The binder covered a patch of strands and loops on a ferredoxin from Pseudomonadota, a surface where lysine and arginine side chains lay among exposed nonpolar groups and backbone. It was a minibinder of 64 residues that met this patch with two helices. All structures and effects on binding described here were computed by a structure prediction model, and none was measured.

Target sequence: MARHRVAALAELPENGNKAFDAGGASVLLCRSAAGIFAVENRCSHQLAGLEGGKVKGPHIFCPLHGVRFDLRTGAPNGTLTKKPIAVYPVSVEGDEVIVDLPD

Starting binder sequence: GMTEEERIRKVKEFNDIQDALIDIIFPELAKTMSKEEAYDALSKILEPLEEAFHAMMEKLWSEN

Backbone model:
């Protein structure tokens, strides 16, 4: 695991997301009333990006087919896919968001 | 049948409806349980709507 400083906390609007290229992956930072989350920026249903999908509580909604993923576990809801998305450890240190990504 | 552009629009509309439902329901659930419990209860409320919507969309797509 390698630690990546990916954003200032202030850059993350409430109920929003932002994608970063880090550790050879596209990582999506999501912010809501439930917290700050880091997931792969790829819907497991048809491998489209999740960036721009609605973030609400601990959930993100894929903008292409509407699969809801739990940002805490990566688990999808419904029958369109059963394949989870990757979830990465995230921390806030000072005013910076740090994500742990595989080497 | 339904075009890909129309499908994307319907998905966005359904996601917007769910967003609004969460704003209405979650604060009421959170009055009587923890936030974690409220999100779990909310997920159970949303699940049958999502299943019905996705089944309908699959049917409409396949008809043309």
């Amino acid at each position: 695991m390698a630690r990546h400083r990916v954003a200032a906390l202030a850059e993350l609007p409430e109920n929003g997301n932002k994608a970063f290229d880090a550790g050879g992956a596209s990582v999506l930072l999501c912010r809501s009333a439930a917290g700050i989350f880091a997931v792969e920026n790829r819907c497991s249903h048809q491998l489209a990006g999740l960036e721009g999908g609605k973030v609400k509580g601990p959930h993100i909604f894929c903008p292409l087919h509407g699969v809801r993923f739990d940002l805490r576990t990566g688990a999808p809801n419904g029958t369109l896919t059963k394949k989870p998305i990757a979830v990465y450890p995230v921390s806030v240190e000072g005013d910076e968001v740090i994500v742990d990504l595989p080497d | 049948g339904m075009t890909e552009e129309e499908r994307i629009r319907k998905v966005k509309e359904f996601n917007d409806i769910q967003d609004a439902l969460i704003d209405i329901i979650f604060p009421e659930l959170a009055k009587t349980m923890s936030k974690e419990e409220a999100y779990d209860a909310l997920s159970k409320i949303l699940e049958p709507l999502e299943e019905a919507f996705h089944a309908m969309m699959e049917k409409l797509w396949s008809e043309n």

At the start, the binder's first helix lay across target residues Lys54, Lys56, Phe61, Leu64 and His65, while its second ran from target Pro58 and Arg72, past Arg68 and Asn77, to Leu80. Each trial made one or more swaps in the working design, the best binder up to that point, and was compared with it.

In trial 1, for the p.Asp23His variant, the predicted binding affinity declined. Asp23, in the binder's first helix, had formed a salt bridge with target Lys56. Histidine is mostly neutral and would be a poor partner for lysine, although the variant could not be placed on the target reliably enough to examine its contacts. The swap was discarded.

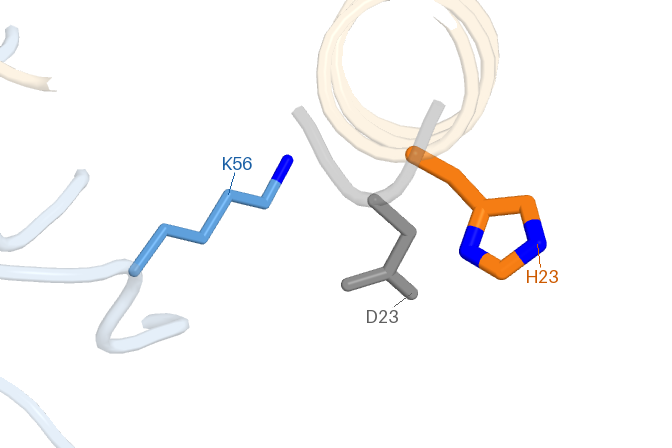
The p.Asp23His swap beside target Lys56, with the old side chain in gray, the new one in orange and the target in blue. Here and below, any dashes link polar atoms that lie close in one sampled model; the text follows the consensus of the predictions, so the two can differ.

Trial 2 tested p.Ile22Val, and predicted affinity went down. The binder's Ile22, also in the first helix, had rested against target Lys56 and Phe61. Valine is one carbon smaller and may have filled that space less well, but the modelled complex was again too uncertain to show this. Isoleucine was retained.

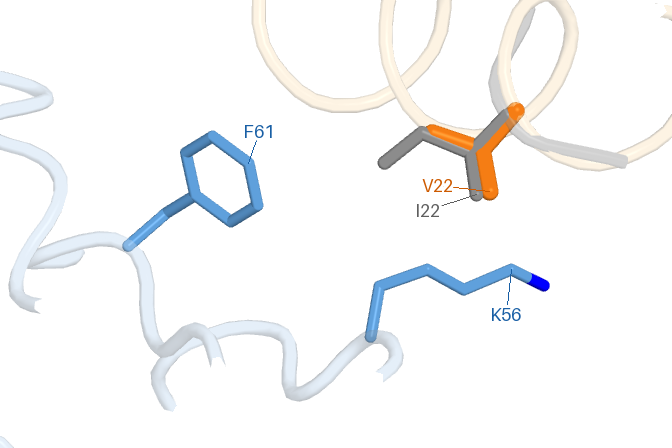
The p.Ile22Val swap with target Lys56 and Phe61.

In trial 3, for the p.Glu50Asp variant, the modelled strength of binding grew markedly. Glu50, in the binder's second helix, had lain against target Arg68, formed a salt bridge with it and hydrogen-bonded to target Asn77. Aspartate kept the salt bridge and packed against Asn77 instead. New contacts also appeared between binder Val11 and target Pro63, binder Leu46 and target Arg68, and binder Glu51 and target Thr79. The shorter acid may have let the helices settle more closely without giving up the charge pair. This variant became the working design.

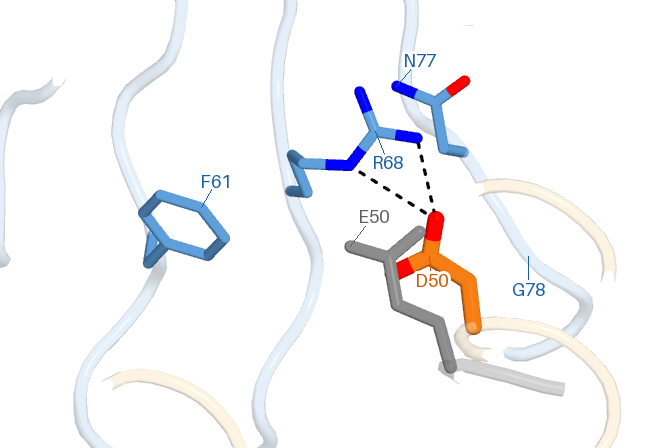
The p.Glu50Asp swap with target Phe61, Arg68, Asn77 and Gly78.

Trial 4 combined p.Glu36Asn with p.Trp61Glu, and the predicted binding affinity improved. At one end of the binder's second helix, the salt bridge from Glu36 to target Arg72 became a hydrogen bond from Asn36. At the other, Trp61 had covered target His45, His65 and Leu80, whereas glutamate only grazed His65. These reduced contacts did not explain the gain, and neither swap could be credited alone. Both were carried forward.

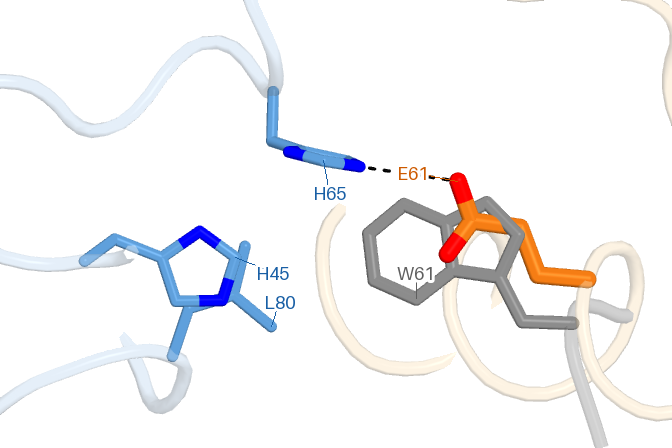
The p.Trp61Glu swap with target His45, His65 and Leu80.

Trial 5 introduced p.Asn15Thr, and predicted affinity went up. Both the old and the new side chain in the binder's first helix packed against target Lys54 and Phe61. With the partners unchanged, one plausible reading was that threonine's methyl group suited the aromatic ring and the lysine's hydrocarbon stem better than a polar amide did. Thr15 joined the working design.

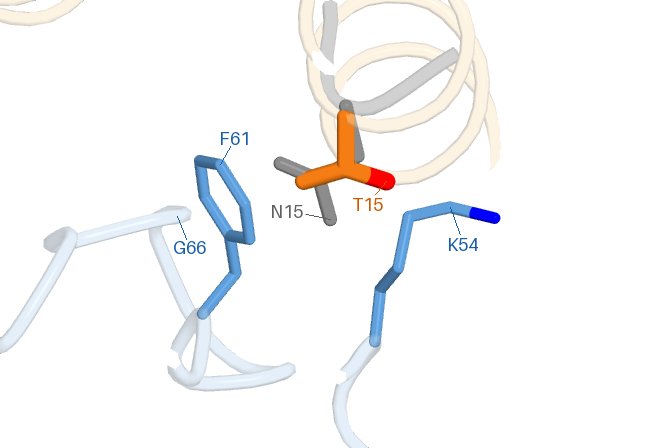
The p.Asn15Thr swap with target Lys54, Phe61 and Gly66.

In trial 6, for the p.Asp19Glu variant, the modelled strength of binding stayed about the same. From the binder's first helix, Asp19 had formed salt bridges with target Lys54 and Lys56. Glutamate still lay against both but paired its charge only with Lys54, while binder Ile22 gained contact with target His59. The gain and loss may have balanced, and aspartate was kept.

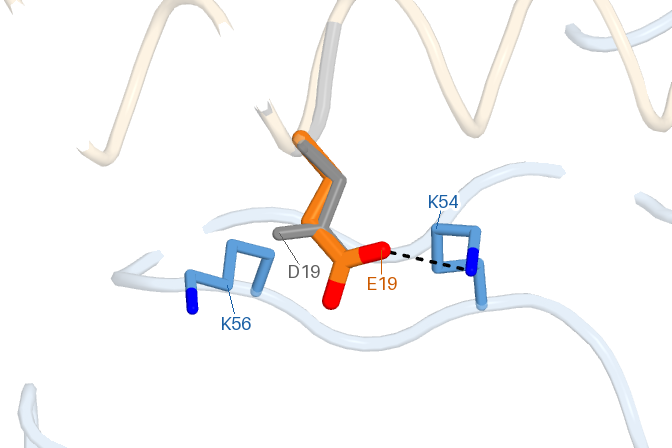
The p.Asp19Glu swap with target Lys54 and Lys56.

In trial 7, for the p.Glu47Asp variant, the predicted binding affinity declined. Glu47, in the binder's second helix, had packed against target Asn77 and hydrogen-bonded to the backbone of target Gly78. Aspartate instead made a salt bridge with target Arg68 and a hydrogen bond with Asn77. Despite some gains elsewhere, binder Asp50, Glu51 and His54 lost their packing against target Asn77, Thr79 and Val67, respectively. Reaching the loop backbone apparently mattered more than an added charge pair, and the swap was dropped.

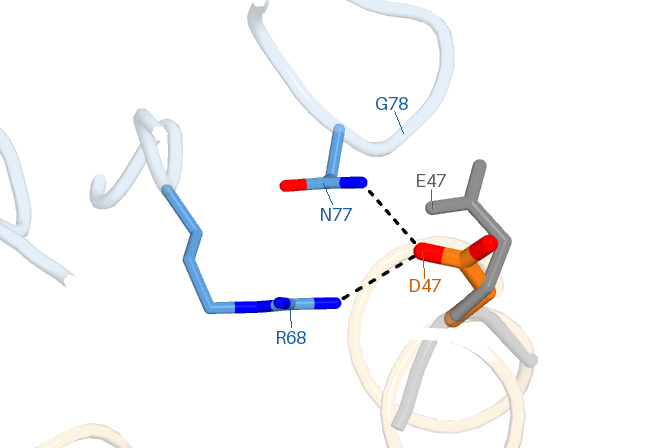
The p.Glu47Asp swap with target Arg68, Asn77 and Gly78.

Trial 8 tested p.Phe53Tyr, and predicted affinity was essentially flat. Phe53, in the binder's second helix, had only brushed target His65, and tyrosine's hydroxyl allowed a hydrogen bond to that residue's backbone. Binder His54 also bonded to the backbone of target Leu80, but binder Glu51 lost contact with target Thr79. New hydrogen bonds may bring little when they merely replace bonds to water. The working design was unchanged.

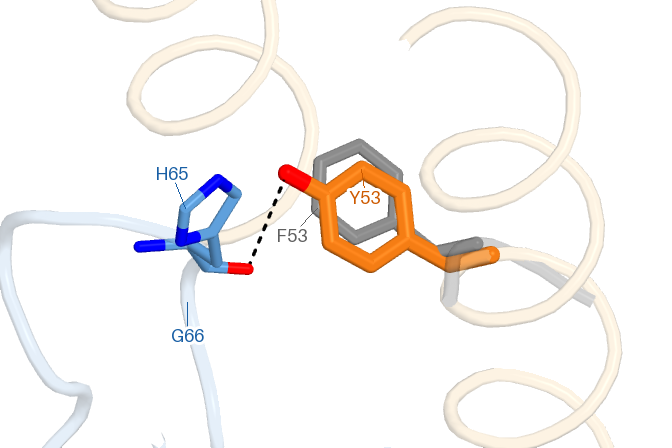
The p.Phe53Tyr swap with target His65 and Gly66.

In trial 9, for the p.Leu46Pro variant, the modelled strength of binding shrank sharply. Like leucine, proline packed against target Arg68, but it lacks the backbone amide hydrogen that a helix relies on and probably strained the binder's second helix. Consistent with this, binder Lys35 and Asn36 lost their hydrogen bonds to the backbone of target Ala33 and to target Arg72, respectively. New bonds from binder Gln18 and Ser43 evidently did not compensate. Leucine stayed.

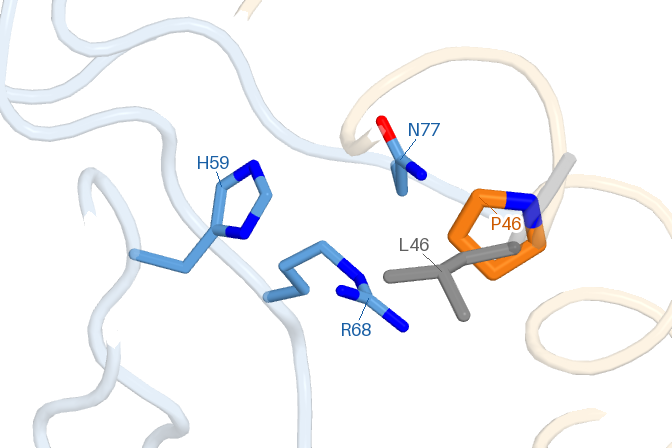
The p.Leu46Pro swap with target His59, Arg68 and Asn77.

In trial 10, for the p.Glu51Asp variant, the predicted binding affinity declined. Glu51, in the binder's second helix, had rested on target Thr79, whereas aspartate made only glancing contact with target Gly78. Other contacts shifted in both directions, with binder Arg7 and Ser43 losing hydrogen bonds to the target's Leu64 backbone and Asn77, respectively. The charge was unchanged, so the shorter reach was the likelier cause. The swap was not kept.

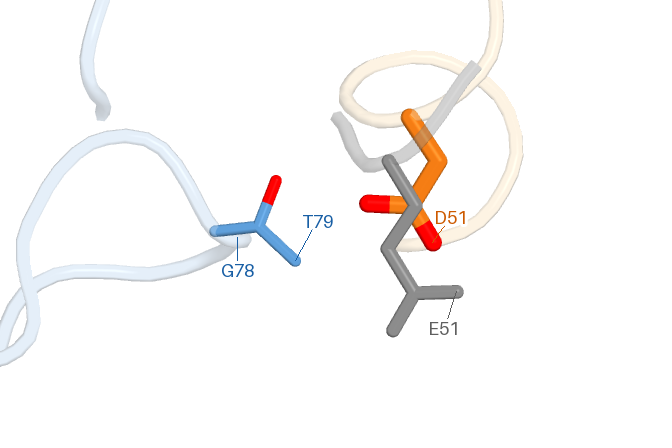
The p.Glu51Asp swap with target Gly78 and Thr79.

Trial 11 introduced p.Tyr39Met, and predicted affinity went down. Tyr39, early in the binder's second helix, had lain across the target's loop residues Ala34, Gly57 and Pro58. Methionine kept Pro58 and touched target Arg72, but left the other two, and binder Lys35 lost its bond to the backbone of target Ala33. A broad ring probably covered these small residues better than a flexible chain. Tyrosine was retained.

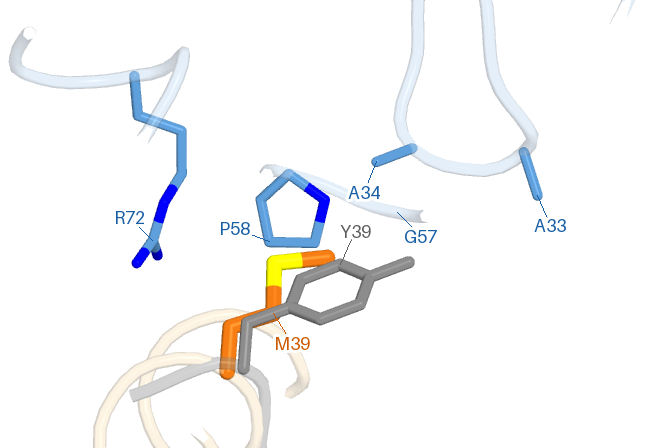
The p.Tyr39Met swap with target Ala33, Ala34, Gly57, Pro58 and Arg72.

In trial 12, for the p.His54Tyr variant, the modelled strength of binding shrank. His54, in the binder's second helix, had packed against target Val67, Gly78 and Leu80 and hydrogen-bonded to the backbone of target Thr79. Tyrosine kept Val67 and Leu80 but exchanged Gly78 and Thr79 for packing and a backbone hydrogen bond at target Gly66. Binder Asp50 and Glu58 also lost contact with target Asn77 and Leu80, respectively, suggesting that the larger ring disturbed the fit along this loop. The swap was set aside.

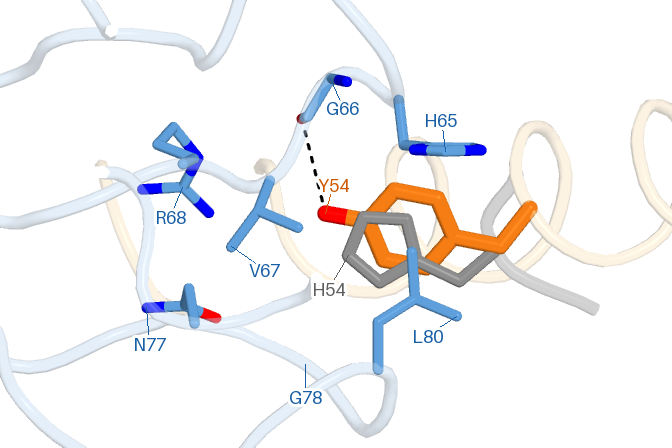
The p.His54Tyr swap with target residues including Gly66, Val67, Gly78 and Leu80.

Trial 13 paired p.Ser43Asp with p.His54Tyr, and the predicted binding affinity declined steeply. Ser43, in the binder's second helix, had hydrogen-bonded to target Arg68 and Asn77. Aspartate made a salt bridge with Arg68 and a hydrogen bond with target His59, but lost Asn77 and sat near the like charge of target Asp70. Binder Tyr54 bonded to the backbone of target Gly66 and Arg68, again without the Thr79 bond. Because tyrosine alone had cost less, Asp43 probably added to the loss, perhaps through repulsion. Neither swap was kept.

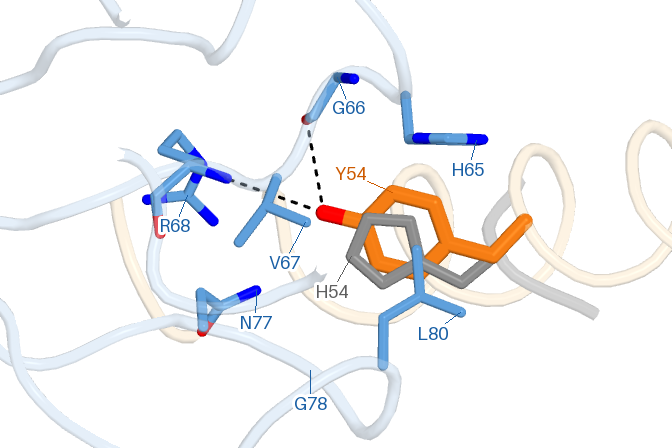
The p.His54Tyr swap of the paired variant, with target residues including Gly66, Val67, Arg68 and Leu80.

Trial 14 tested p.Gln18His, and predicted affinity remained roughly level. Gln18, in the binder's first helix, had packed against target Phe61, and histidine did so while also reaching target Arg68. Binder Phe14 gained contact with target Phe61 and Gly66, and binder Glu47 formed a salt bridge with Arg68. Why these additions brought no clear benefit was not apparent. Glutamine stayed.

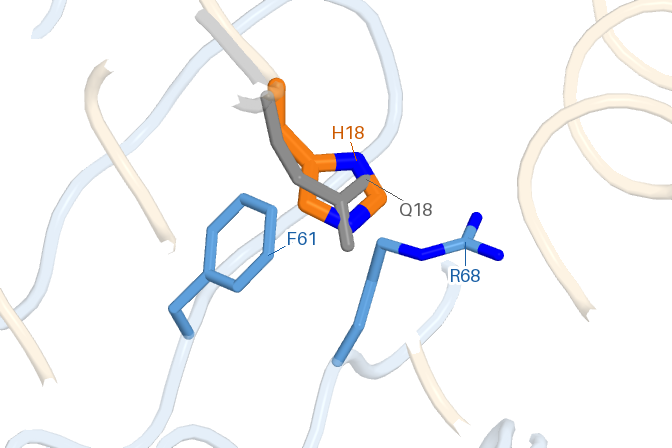
The p.Gln18His swap with target Phe61 and Arg68.

In trial 15, for the p.Glu61Gln variant, the modelled strength of binding was largely preserved. In the current working design, Glu61, near the end of the binder's second helix, packed against and hydrogen-bonded to target His65. Glutamine scarcely reached that residue, which suggested that this peripheral contact and its charge contributed little. Glutamate was left in place.

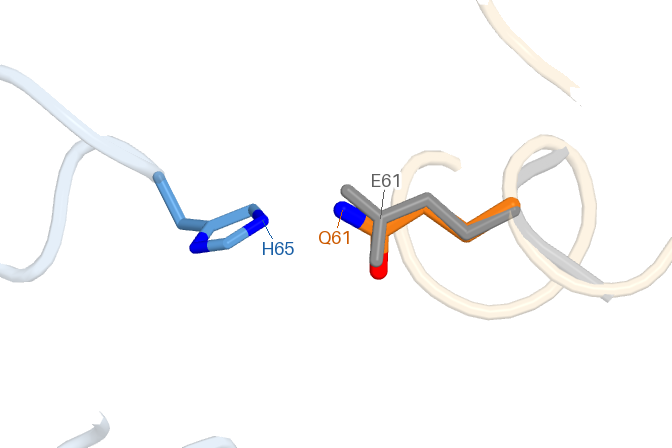
The p.Glu61Gln swap with target His65.

Trial 16 combined p.Asp23His with p.Asp40Glu, and the predicted binding affinity declined greatly. Binder His23 made only slight contact with target Lys56, where aspartate had formed a salt bridge. In the binder's second helix, Glu40, like Asp40, paired with target Arg72 while lying near the negative charge of target Asp70. Binder Asn36 and Ser43 lost hydrogen bonds to target Arg72 and Asn77, respectively. His23 had already been unfavorable alone in an earlier background, but the share due to Glu40 could not be isolated. Both were discarded.

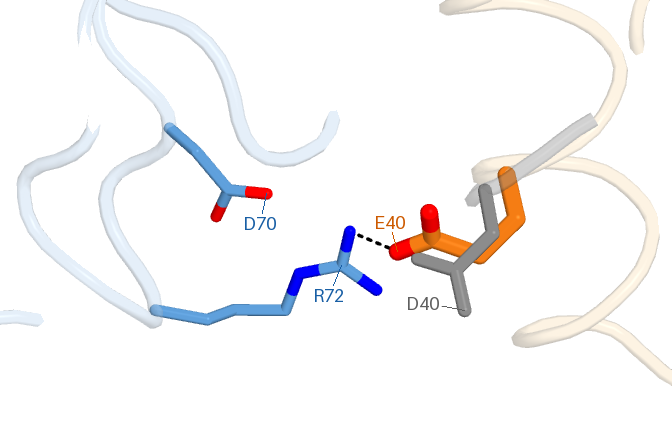
The p.Asp40Glu swap with target Asp70 and Arg72.

Trial 17 introduced p.Val11Glu, and predicted affinity went far down. Val11, in the binder's first helix, had nestled against target Pro63 and His65. Burying a carboxylate at such a nonpolar contact would be expected to be costly, although no dependable binding arrangement emerged to support that explanation. Valine was retained.

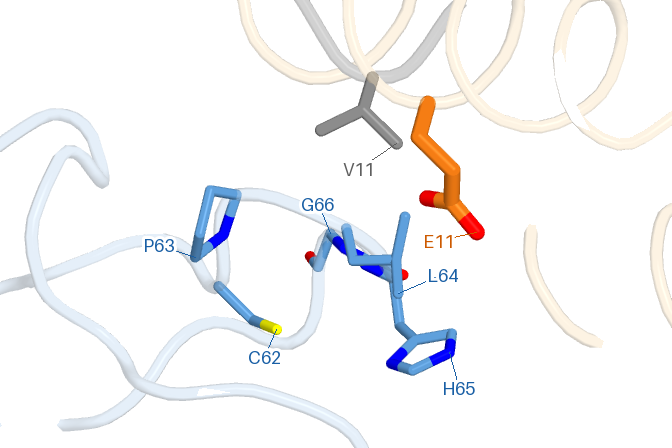
The p.Val11Glu swap with target Cys62, Pro63, Leu64, His65 and Gly66.

In trial 18, for the p.His54Ile variant, the modelled strength of binding shrank severely. Isoleucine packed against target Thr79 and Leu80 but lost the binder histidine's contacts with target Val67 and Gly78, and its side chain could not hydrogen-bond. Binder Arg7, Ser43 and Glu51 also lost interactions with the target. Together with the tyrosine result, this suggested that the site suited a compact polar ring able to bond to the nearby backbone. Histidine stayed.

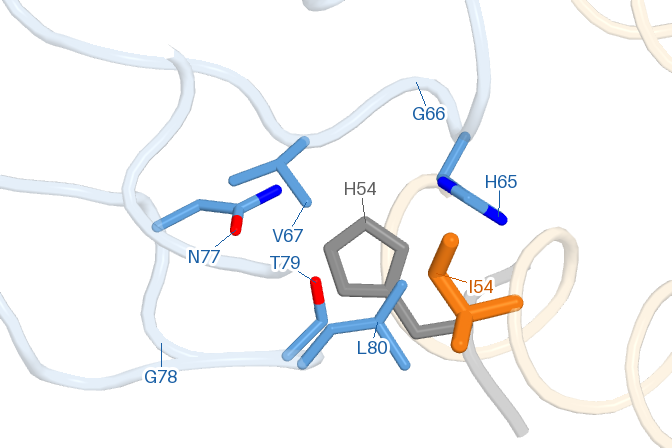
The p.His54Ile swap with target residues including Val67, Gly78, Thr79 and Leu80.

Trial 19 paired p.Thr15Asn with p.Glu47Thr, and the predicted binding affinity declined. Binder Asn15 packed against target Lys54 and Phe61 just as threonine had, but reversed the favorable swap of trial 5. Binder Thr47 only skimmed target Arg68 and Asn77 and, like aspartate before it, lacked glutamate's bond to the backbone of target Gly78. Either swap could have contributed, and neither was adopted.

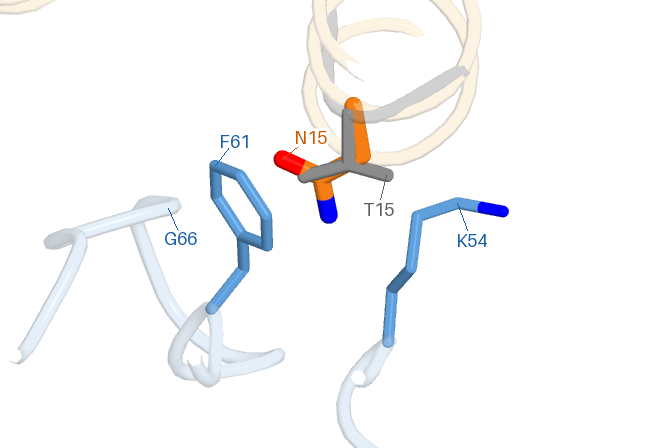
The p.Thr15Asn swap with target Lys54, Phe61 and Gly66.

The best design overall was therefore that of trial 5, carrying p.Asn15Thr, p.Glu36Asn, p.Glu50Asp and p.Trp61Glu. It was predicted to bind far better than the starting binder, and its interface was modelled with confidence.

Final binder sequence: GMTEEERIRKVKEFTDIQDALIDIIFPELAKTMSKNEAYDALSKILEPLDEAFHAMMEKLESEN

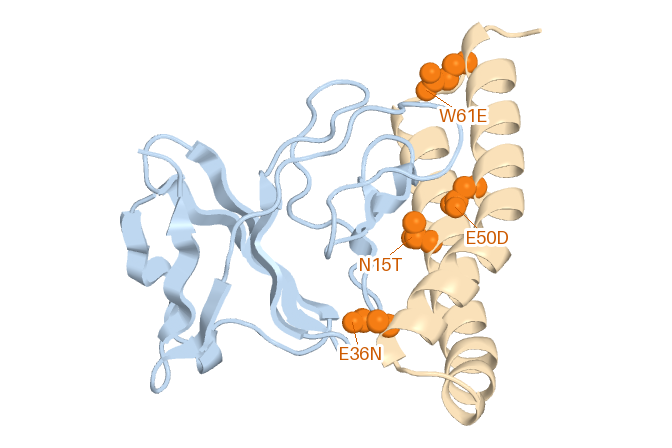
The whole final complex, with the target in pale blue, the binder in pale orange and the side chains that differ from the start as orange spheres.

Along the binder's first helix, the predictions favored nonpolar packing beside acidic partners for the target's lysines. Val11 suited target Pro63 and His65, threonine was preferred to asparagine at position 15 against target Lys54 and Phe61, and isoleucine to valine at position 22. Asp23 paired with target Lys56, while either acid served at position 19.

Along the second helix, they favored the ring of Tyr39 over target Gly57 and Pro58, the small neutral Ser43 beside target Arg68, the helix-compatible Leu46, and His54 between target Val67 and the loop from Gly78 to Leu80. The preferred length of an acid depended on its position: short at binder position 50, facing target Arg68, but long at 47 and 51, reaching target Gly78 and Thr79. Binder positions 18, 53 and 61 tolerated the similar side chains tried, and Asn36 and Glu61 were shown to help only as a pair.

The predictions argued against a charge at binder position 11, proline within the second helix, histidine at 23, tyrosine or isoleucine at 54, and probably a further acid near target Asp70. They favored side chains that preserved the fit of their neighbors, since an extra hydrogen bond or salt bridge was often no advantage.